Scientist: The target is the toxin-antitoxin biofilm protein TabA from Eubacteriales: MIFDKTSNLNLYASLIPHLDEILEFARTASQKPVGTYPYPGGRIMIQEGETSPLTEKDFESHKNYLDLQWILNGKEVMEYANVHDLTETVPYDPEKDIQFWKGTGCLMEVPADTFYLVYPEDAHKPCCHMNEKTAYRKIVVKIPV

The starting minibinder is: GKRMYFFVPMNPDDDDDDDNLQEYILIVETKNPRVERRVKALYKEYKRTGDPRLVKRILRILKADAPNTKVNLQPYT

The predicted pose of the binder on its target:
Amino acid sequence: MIFDKTSNLNLYASLIPHLDEILEFARTASQKPVGTYPYPGGRIMIQEGETSPLTEKDFESHKNYLDLQWILNGKEVMEYANVHDLTETVPYDPEKDIQFWKGTGCLMEVPADTFYLVYPEDAHKPCCHMNEKTAYRKIVVKIPV
Amino acid sequence: GKRMYFFVPMNPDDDDDDDNLQEYILIVETKNPRVERRVKALYKEYKRTGDPRLVKRILRILKADAPNTKVNLQPYT
Repeated sequence: MIFDKTSNLNLYASLIPHLDEILEFARTASQKPVGTYPYPGGRIMIQEGETSPLTEKDFESHKNYLDLQWILNGKEVMEYANVHDLTETVPYDPEKDIQFWKGTGCLMEVPADTFYLVYPEDAHKPCCHMNEKTAYRKIVVKIPV
Repeated sequence: GKRMYFFVPMNPDDDDDDDNLQEYILIVETKNPRVERRVKALYKEYKRTGDPRLVKRILRILKADAPNTKVNLQPYT
């Protein structure tokens, strides 16, 4: 798992195919409606909403994609753990490319201009808060394994 | 405890405008077996047909059974 400032994204160019196209998309992302957009490396989503308490969500993981999540506005808390340290609660769904887990992990506050990159073994609980609800707007890039 | 999960498209601003849909994971905990059965049947039909009216009906059933049914939305990422 990688957690860093978006200003440092070029340090990870060897891990993120078509990073230049992702960076170009991000330049105008504040003007784009919520939705799914194509780019040469896969798909990019613009998402927005309000966070939920940590206790109301389960960890999720994906087998076929890396997730790059880039906070544009607001903030979220994300909880991270390796899937081998968790207990499965829902078996893998191949149609949705998702699996659910329970346990405890590391809490990360993810403000604007910050990203995280999760691999298939990186279980994550995104869009959470510890104390008070926050709003967020973010880019989610699905990068094929 | 054990939770039910449904994958539903919704506008984050709670509108009937389908141009800007975002997919969500609908996390449902209920002790009402009638609600559980009705929602599972509607979701199965939604998966078969793609009819968005079935998603709207699921949400109405869940809202009408509060607080006996806990519902949370998580963006599908």

Colleague: All structures and binding effects here are computed predictions; none is measured.

Scientist: On binder strand 2, what about arginine in place of Gln22, which touches target Val34, Gln47 and Glu48, and aspartate in place of Glu23, paired with target Lys96? Add leucine in place of loop Tyr76, which meets target Gln47 and Lys96.

Colleague: That variant scores above the start and becomes the current lead. The binder shifts, Arg22 hydrogen-bonds to target Gln47 and Tyr136, and Asp23 keeps the salt bridge. Leu76 reaches target Ile98 and Phe100, a plausible hydrophobic match, though no mutation is isolated.

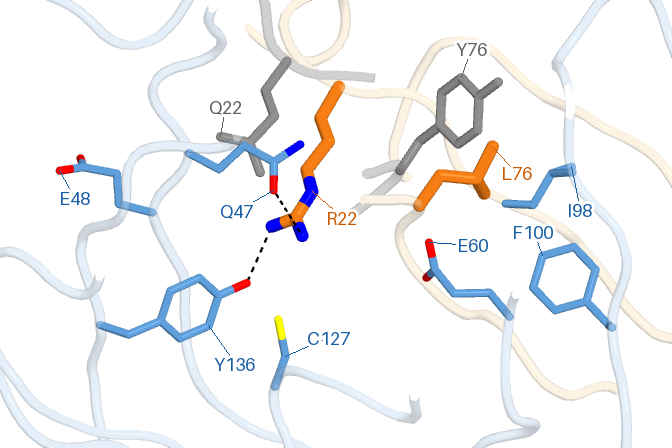
Leucine in place of Tyr76 and arginine in place of Gln22 near target Gln47, Ile98 and Phe100, with old side chains gray, new ones orange and target residues blue. Each close-up shows one of several predicted models, with close polar atoms joined by dashes; the text counts only contacts that most of the models share.

Scientist: And histidine in place of Gln74, on strand 3, which contacts target Lys57 and the Asp58 backbone?

Colleague: It ranks lower. His74 bonds to target Ser52 and Glu56 instead, while binder residues 7, 25 and 76 lose contacts, which may outweigh the gain.

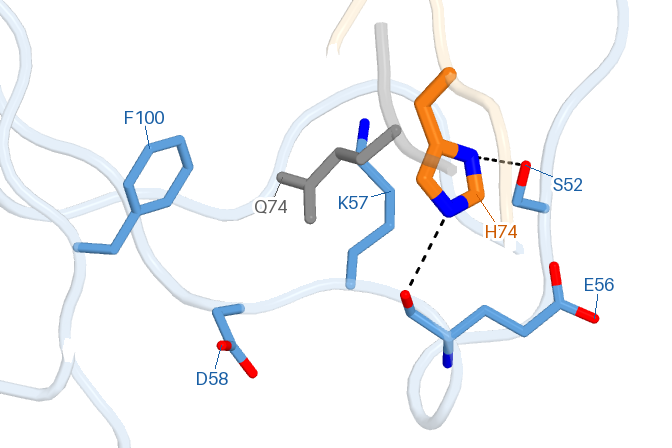
Histidine in place of Gln74, near target Ser52, Glu56 and Lys57.

Scientist: Suppose we put leucine in place of Gln74, phenylalanine in place of Leu76, valine in place of Ile27, which grazes the target, and tyrosine in place of helical Lys47, paired with target Glu95?

Colleague: This scores far below the current lead, with no reliable binding arrangement. Removing two polar contacts may contribute.

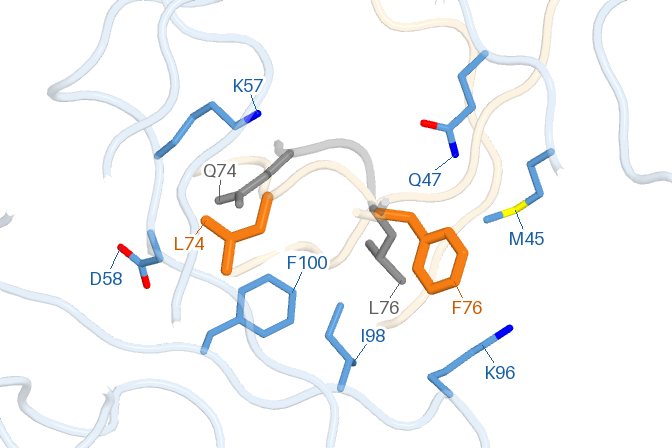
Phenylalanine in place of Leu76 and leucine in place of Gln74, overlaid on the earlier pose near target Lys57 and Phe100.

Scientist: What about asparagine in place of terminal Thr77, which hydrogen-bonds to target Glu60, Gln69 and Lys142?

Colleague: It is expected to be a weaker binder. Asn77 trades target Gln69 for His62, and binder Arg22 loses target Tyr136. Threonine may fit this polar site better.

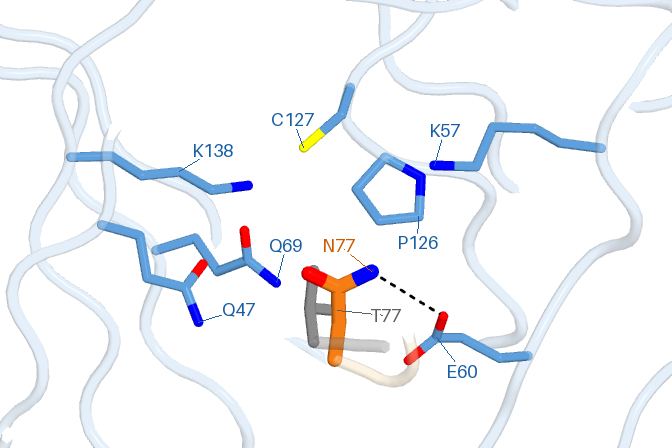
Asparagine in place of Thr77, near target Glu60 and Gln69.

Scientist: Next, lysine in place of Asp23, alanine in place of Gln74, and asparagine in place of both Lys47 and Ile25? Ile25, on strand 2, rests against target Val90 and Phe100.

Colleague: The variant ranks far lower, and its placement is uncertain. Lys23 could repel target Lys96, and polar Asn25 probably suits a hydrophobic surface poorly.

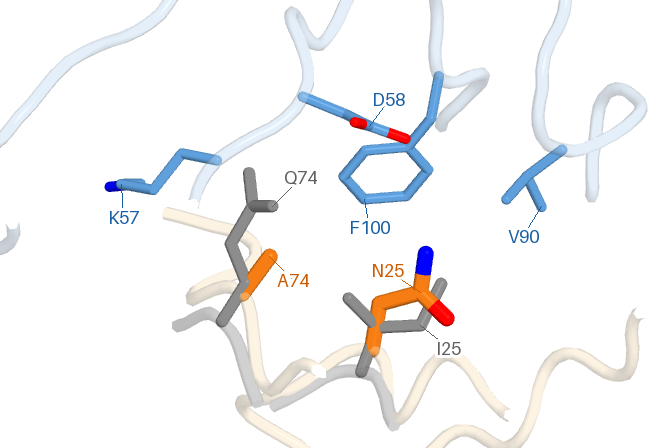
Asparagine in place of Ile25 and alanine in place of Gln74, overlaid on the earlier pose near target Lys57, Val90 and Phe100.

Scientist: Binder Phe7, on strand 1, covers target Asp93, Lys96, Ile98 and Phe100, while loop Leu21 brushes target Val34. How about leucine in place of Phe7, methionine in place of Leu21, glutamine in place of Arg22 and asparagine in place of Gln74?

Colleague: Together they are predicted to destabilize the complex. In a shifted pose, Gln22 meets target Gly35, Met21 and Asn74 make little contact, and Leu7 retains only target Lys96. Lost hydrophobic cover is one possible cause.

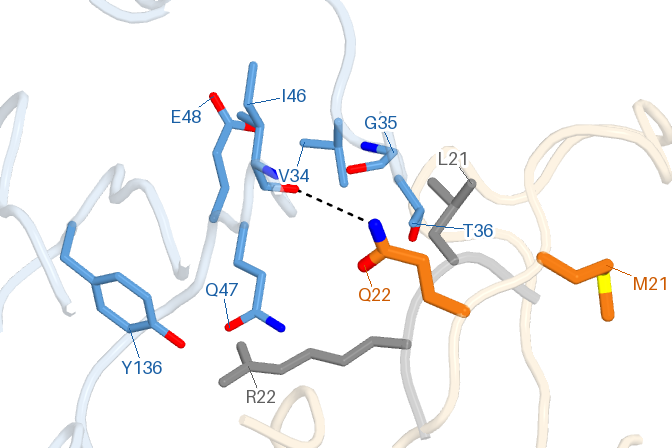
Glutamine in place of Arg22 and methionine in place of Leu21, near target Val34, Gly35 and Gln47.

Scientist: Loop Arg3 pairs with target Asp58, and Pro75 hardly reaches target Glu60. What of tyrosine in place of Arg3, lysine in place of Arg22 and alanine in place of Pro75?

Colleague: It ranks about level, so the current lead stays. Lys22 keeps target Tyr136 and Ala75 remains peripheral. New contacts, from Tyr3 to target Lys102 and from binder Ile27, may offset the lost salt bridge.

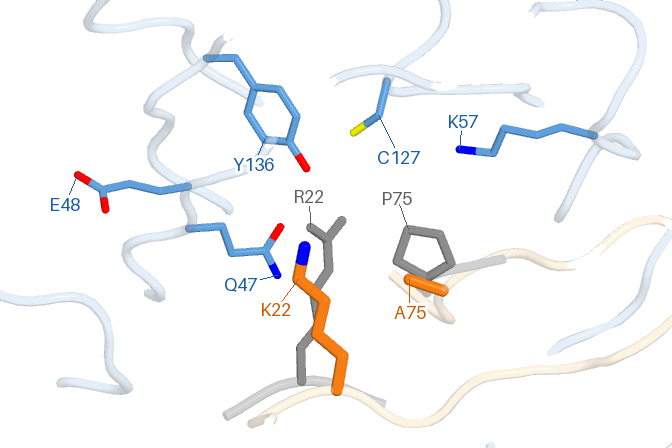
Lysine in place of Arg22 and alanine in place of Pro75, near target Gln47 and Tyr136.

Scientist: At other contacts we've met, take histidine in place of Arg3, arginine in place of Phe7, valine in place of Ile25 and serine in place of Thr77.

Colleague: That is expected to be a much weaker binder, with no dependable pose. A charge beside target Ile98 and Phe100 is one suspect.

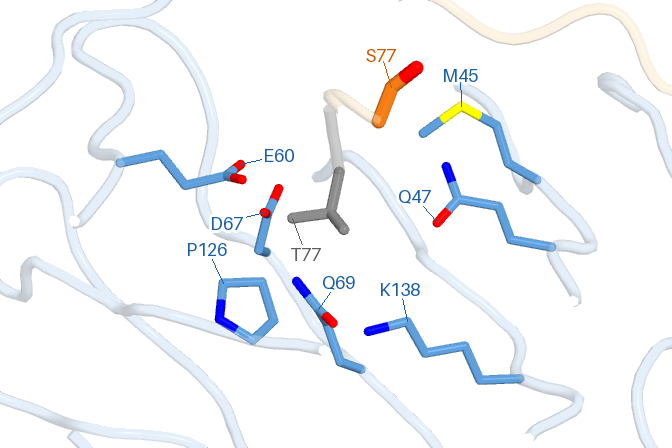
Serine in place of Thr77, overlaid on the earlier pose near target Glu60 and Gln69.

Scientist: And just glutamine in place of Arg22, which bonds to target Gln47 and Tyr136?

Colleague: It ranks higher and becomes the current lead. Gln22 lies against target Gly35 and hydrogen-bonds to Thr36. The binder shifts, bringing its Arg3 onto target residues 55 to 57, which may explain the gain. Arginine probably wasn't what helped the first variant.

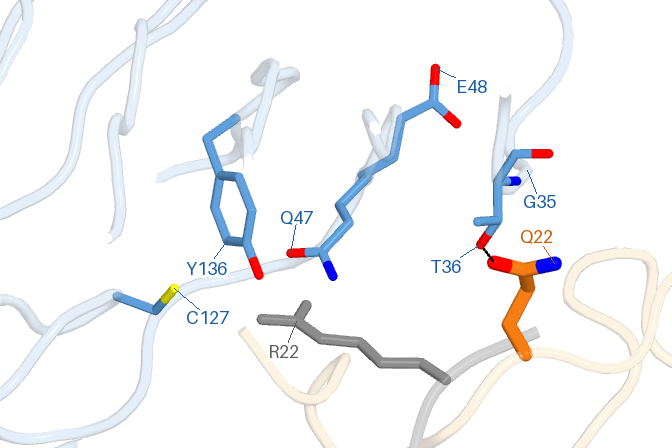
Glutamine in place of Arg22, near target Gly35 and Thr36.

Scientist: From there, tyrosine in place of Arg3, alanine in place of Ile25, which touches target Phe100, and phenylalanine in place of Leu76, whose backbone bonds to target Gln47?

Colleague: The score falls far below the current lead's. Phe76 gains hydrophobic contacts and Ala25 keeps its partner, but the binder moves and Tyr3 turns to target Thr89 and Lys102. Binder positions 3 and 5 both release target Asp58, a likely cost.

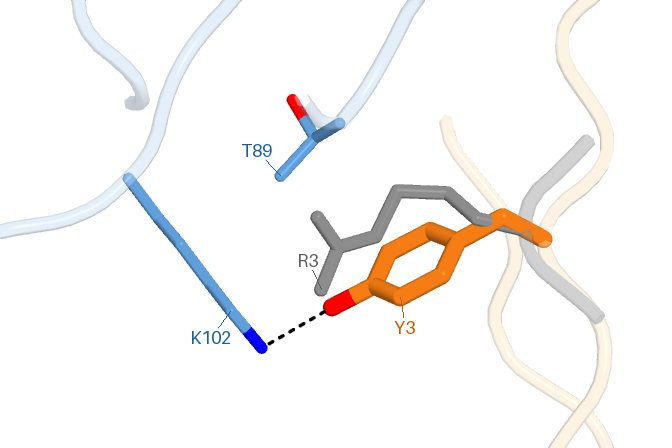
Tyrosine in place of Arg3, with the old binder overlaid on the new pose near target Thr89 and Lys102.

Scientist: What about only tyrosine in place of Phe7, which sits on target Lys96, Ile98 and Phe100?

Colleague: It is predicted to destabilize the complex greatly. Tyr7 loses target Phe100, and hydrogen bonds elsewhere disappear. Its hydroxyl may be hard to accommodate on this hydrophobic patch.

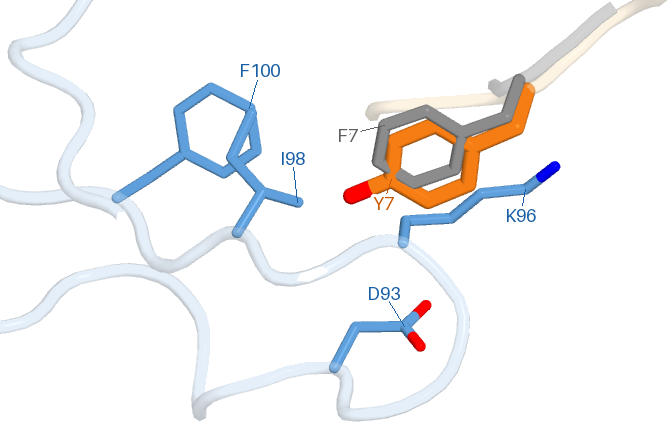
Tyrosine in place of Phe7, near target Lys96, Ile98 and Phe100.

Scientist: Loop Pro12 touches target Val34, and Asn72, on strand 3, bonds to target Ser52 and Glu56. How about leucine in place of Pro12, proline in place of Asp23 and threonine in place of Asn72?

Colleague: This ranks much lower. Leu12 and Pro23 have no lasting target contact, and Thr72 loses target Ser52. Proline removes the salt bridge to target Lys96 and may also distort the strand.

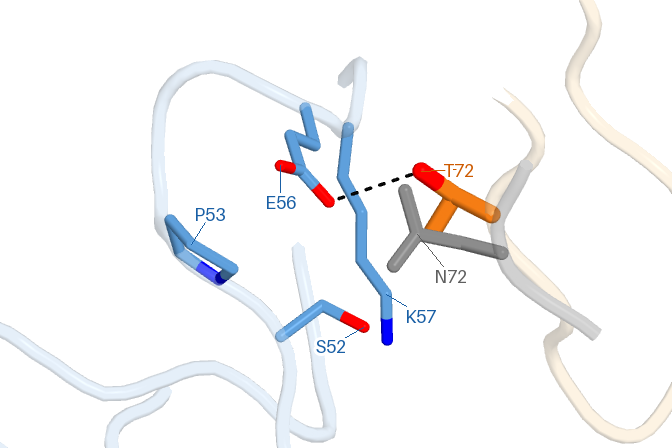
Threonine in place of Asn72, near target Ser52 and Glu56.

Scientist: Consider valine in place of Ile25, with glycine in place of loop residues Asp19, which has no steady partner, and Asn20, which bonds to target Val34's backbone.

Colleague: A far weaker binder is expected. Val25 still touches target Phe100, but the Val34 bond goes, and two glycines may leave the loop too flexible.

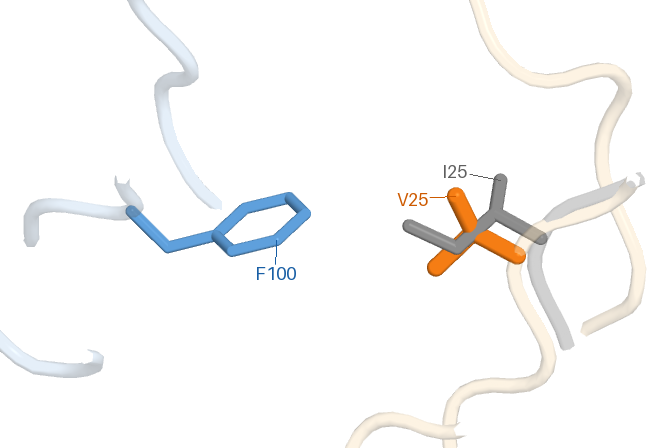
Valine in place of Ile25, beside target Phe100.

Scientist: Tyr5, on strand 1, bonds to target Asp58 and covers Val90 and Phe100. What about leucine in place of Tyr5, arginine in place of Phe7, phenylalanine in place of Ile25 and isoleucine in place of Lys47, now without a partner?

Colleague: It scores well below the current lead. The pose changes, Leu5 loses target Asp58, and Arg7 keeps only target Lys96. Phe25 spreads over the hydrophobic patch, apparently without compensating.

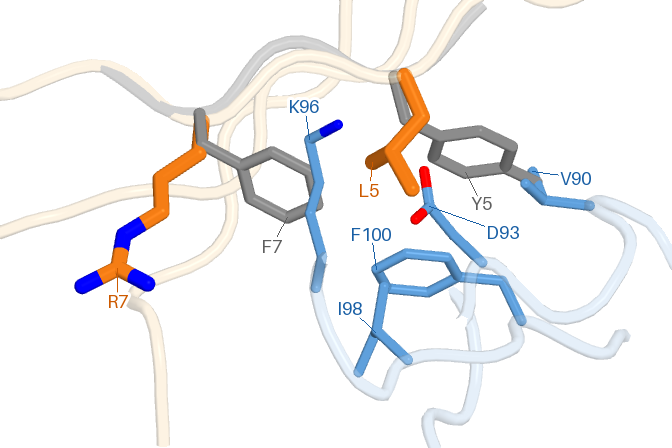
Leucine in place of Tyr5 and arginine in place of Phe7, with the old binder overlaid on the new pose near target Val90, Ile98 and Phe100.

Scientist: And lysine in place of Tyr5 alone, facing the same target Asp58?

Colleague: The variant ranks far lower, although Lys5 forms that salt bridge and still touches target Val90 and Phe100. A flexible, charged chain probably covers them less well than a ring.

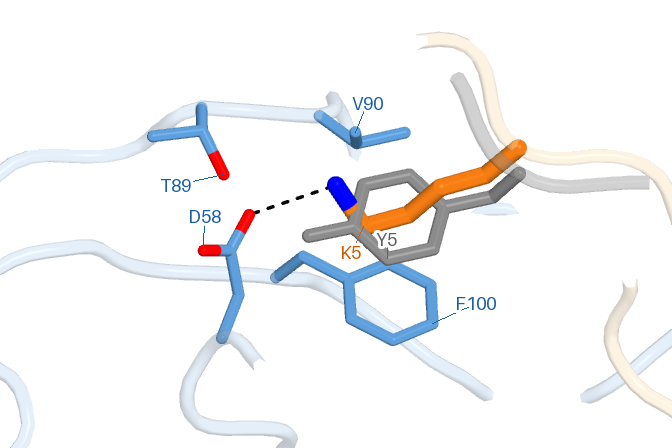
Lysine in place of Tyr5, near target Asp58, Val90 and Phe100.

Scientist: Gln74 now bonds to target Ser52, Lys57 and Cys127, and helical Asp65 has no steady target contact. What about methionine in place of Ile25, glycine in place of Asp65, and histidine in place of both Gln74 and Leu76?

Colleague: These are predicted to stabilize the complex and are carried forward. Met25 stays on target Phe100, and His74 meets target Thr51, Ser52 and Lys57. His76 keeps the bond to target Gln47 and adds Ile98 and the Lys96 backbone. That may help, but credit is unresolved, and His74 alone scored below an earlier lead.

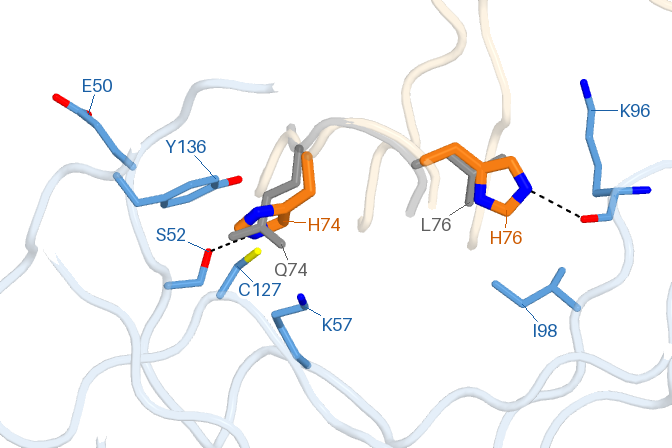
Histidine in place of Gln74 and Leu76, near target Ser52, Lys57, Lys96 and Ile98.

Scientist: Then leucine in place of Arg3, alanine in place of Pro12, methionine in place of Gln22, and lysine in place of Glu29, which skims target Glu56?

Colleague: That scores below the current lead. Ala12 keeps target Val34, and Lys29 finds no partner. Leu3 and Met22 retain packing but lose their polar bonds, a likely cost.

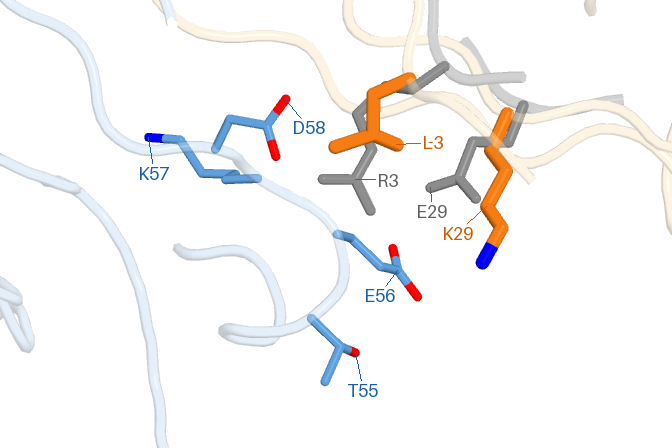
Leucine in place of Arg3 and lysine in place of Glu29, near target Glu56 and Asp58.

Scientist: Along strand 1, how about lysine in place of Tyr5, tyrosine in place of Phe7, and phenylalanine in place of Pro9, which makes no steady target contact?

Colleague: It is expected to be a much weaker binder. The strand seems to slide, with Tyr7 and Phe9 taking over the sites of positions 5 and 7. Lys5 pairs with target Asp58, but binder Arg3 loses backbone bonds, perhaps the price of moving.

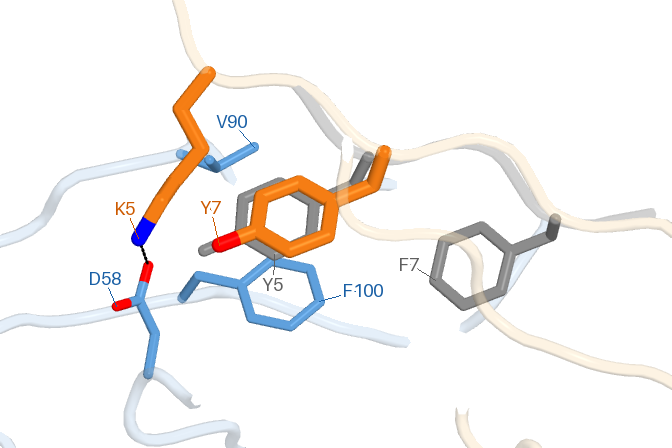
Tyrosine in place of Phe7 and lysine in place of Tyr5, with the old binder overlaid on the new pose near target Asp58, Val90 and Phe100.

Scientist: Which design ranks highest overall?

Colleague: The one with Asp23, Met25, Gly65, His74 and His76. It scores far above the start, with a confidently predicted interface: GKRMYFFVPMNPDDDDDDDNLQDYMLIVETKNPRVERRVKALYKEYKRTGDPRLVKRILRILKAGAPNTKVNLHPHT

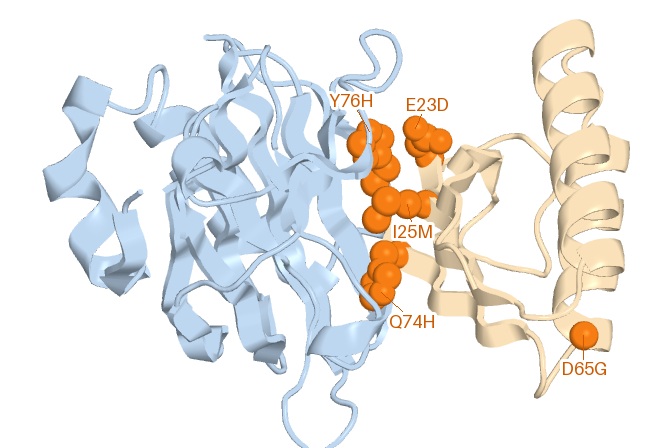
The final complex, with the target pale blue, the binder pale orange and changed side chains as orange spheres.

Scientist: So what does this target want?

Colleague: The predictions favor covering target Val90, Ile98 and Phe100 with the binder's aromatic Tyr5 and Phe7 and a hydrophobic residue at 25. Around that patch, they favor Arg3 and the Tyr5 hydroxyl at target Asp58, an acid at 23 facing target Lys96, Gln22 near target Thr36, and Thr77 at target Glu60. Binder Asn72, His74 and His76 add hydrogen bonds, though their individual worth is uncertain. The clearest things to avoid are lysine at 5 and tyrosine at 7. Arginine at 22 and asparagine at 77 also cost something, and combinations that strip polar contacts generally fare poorly.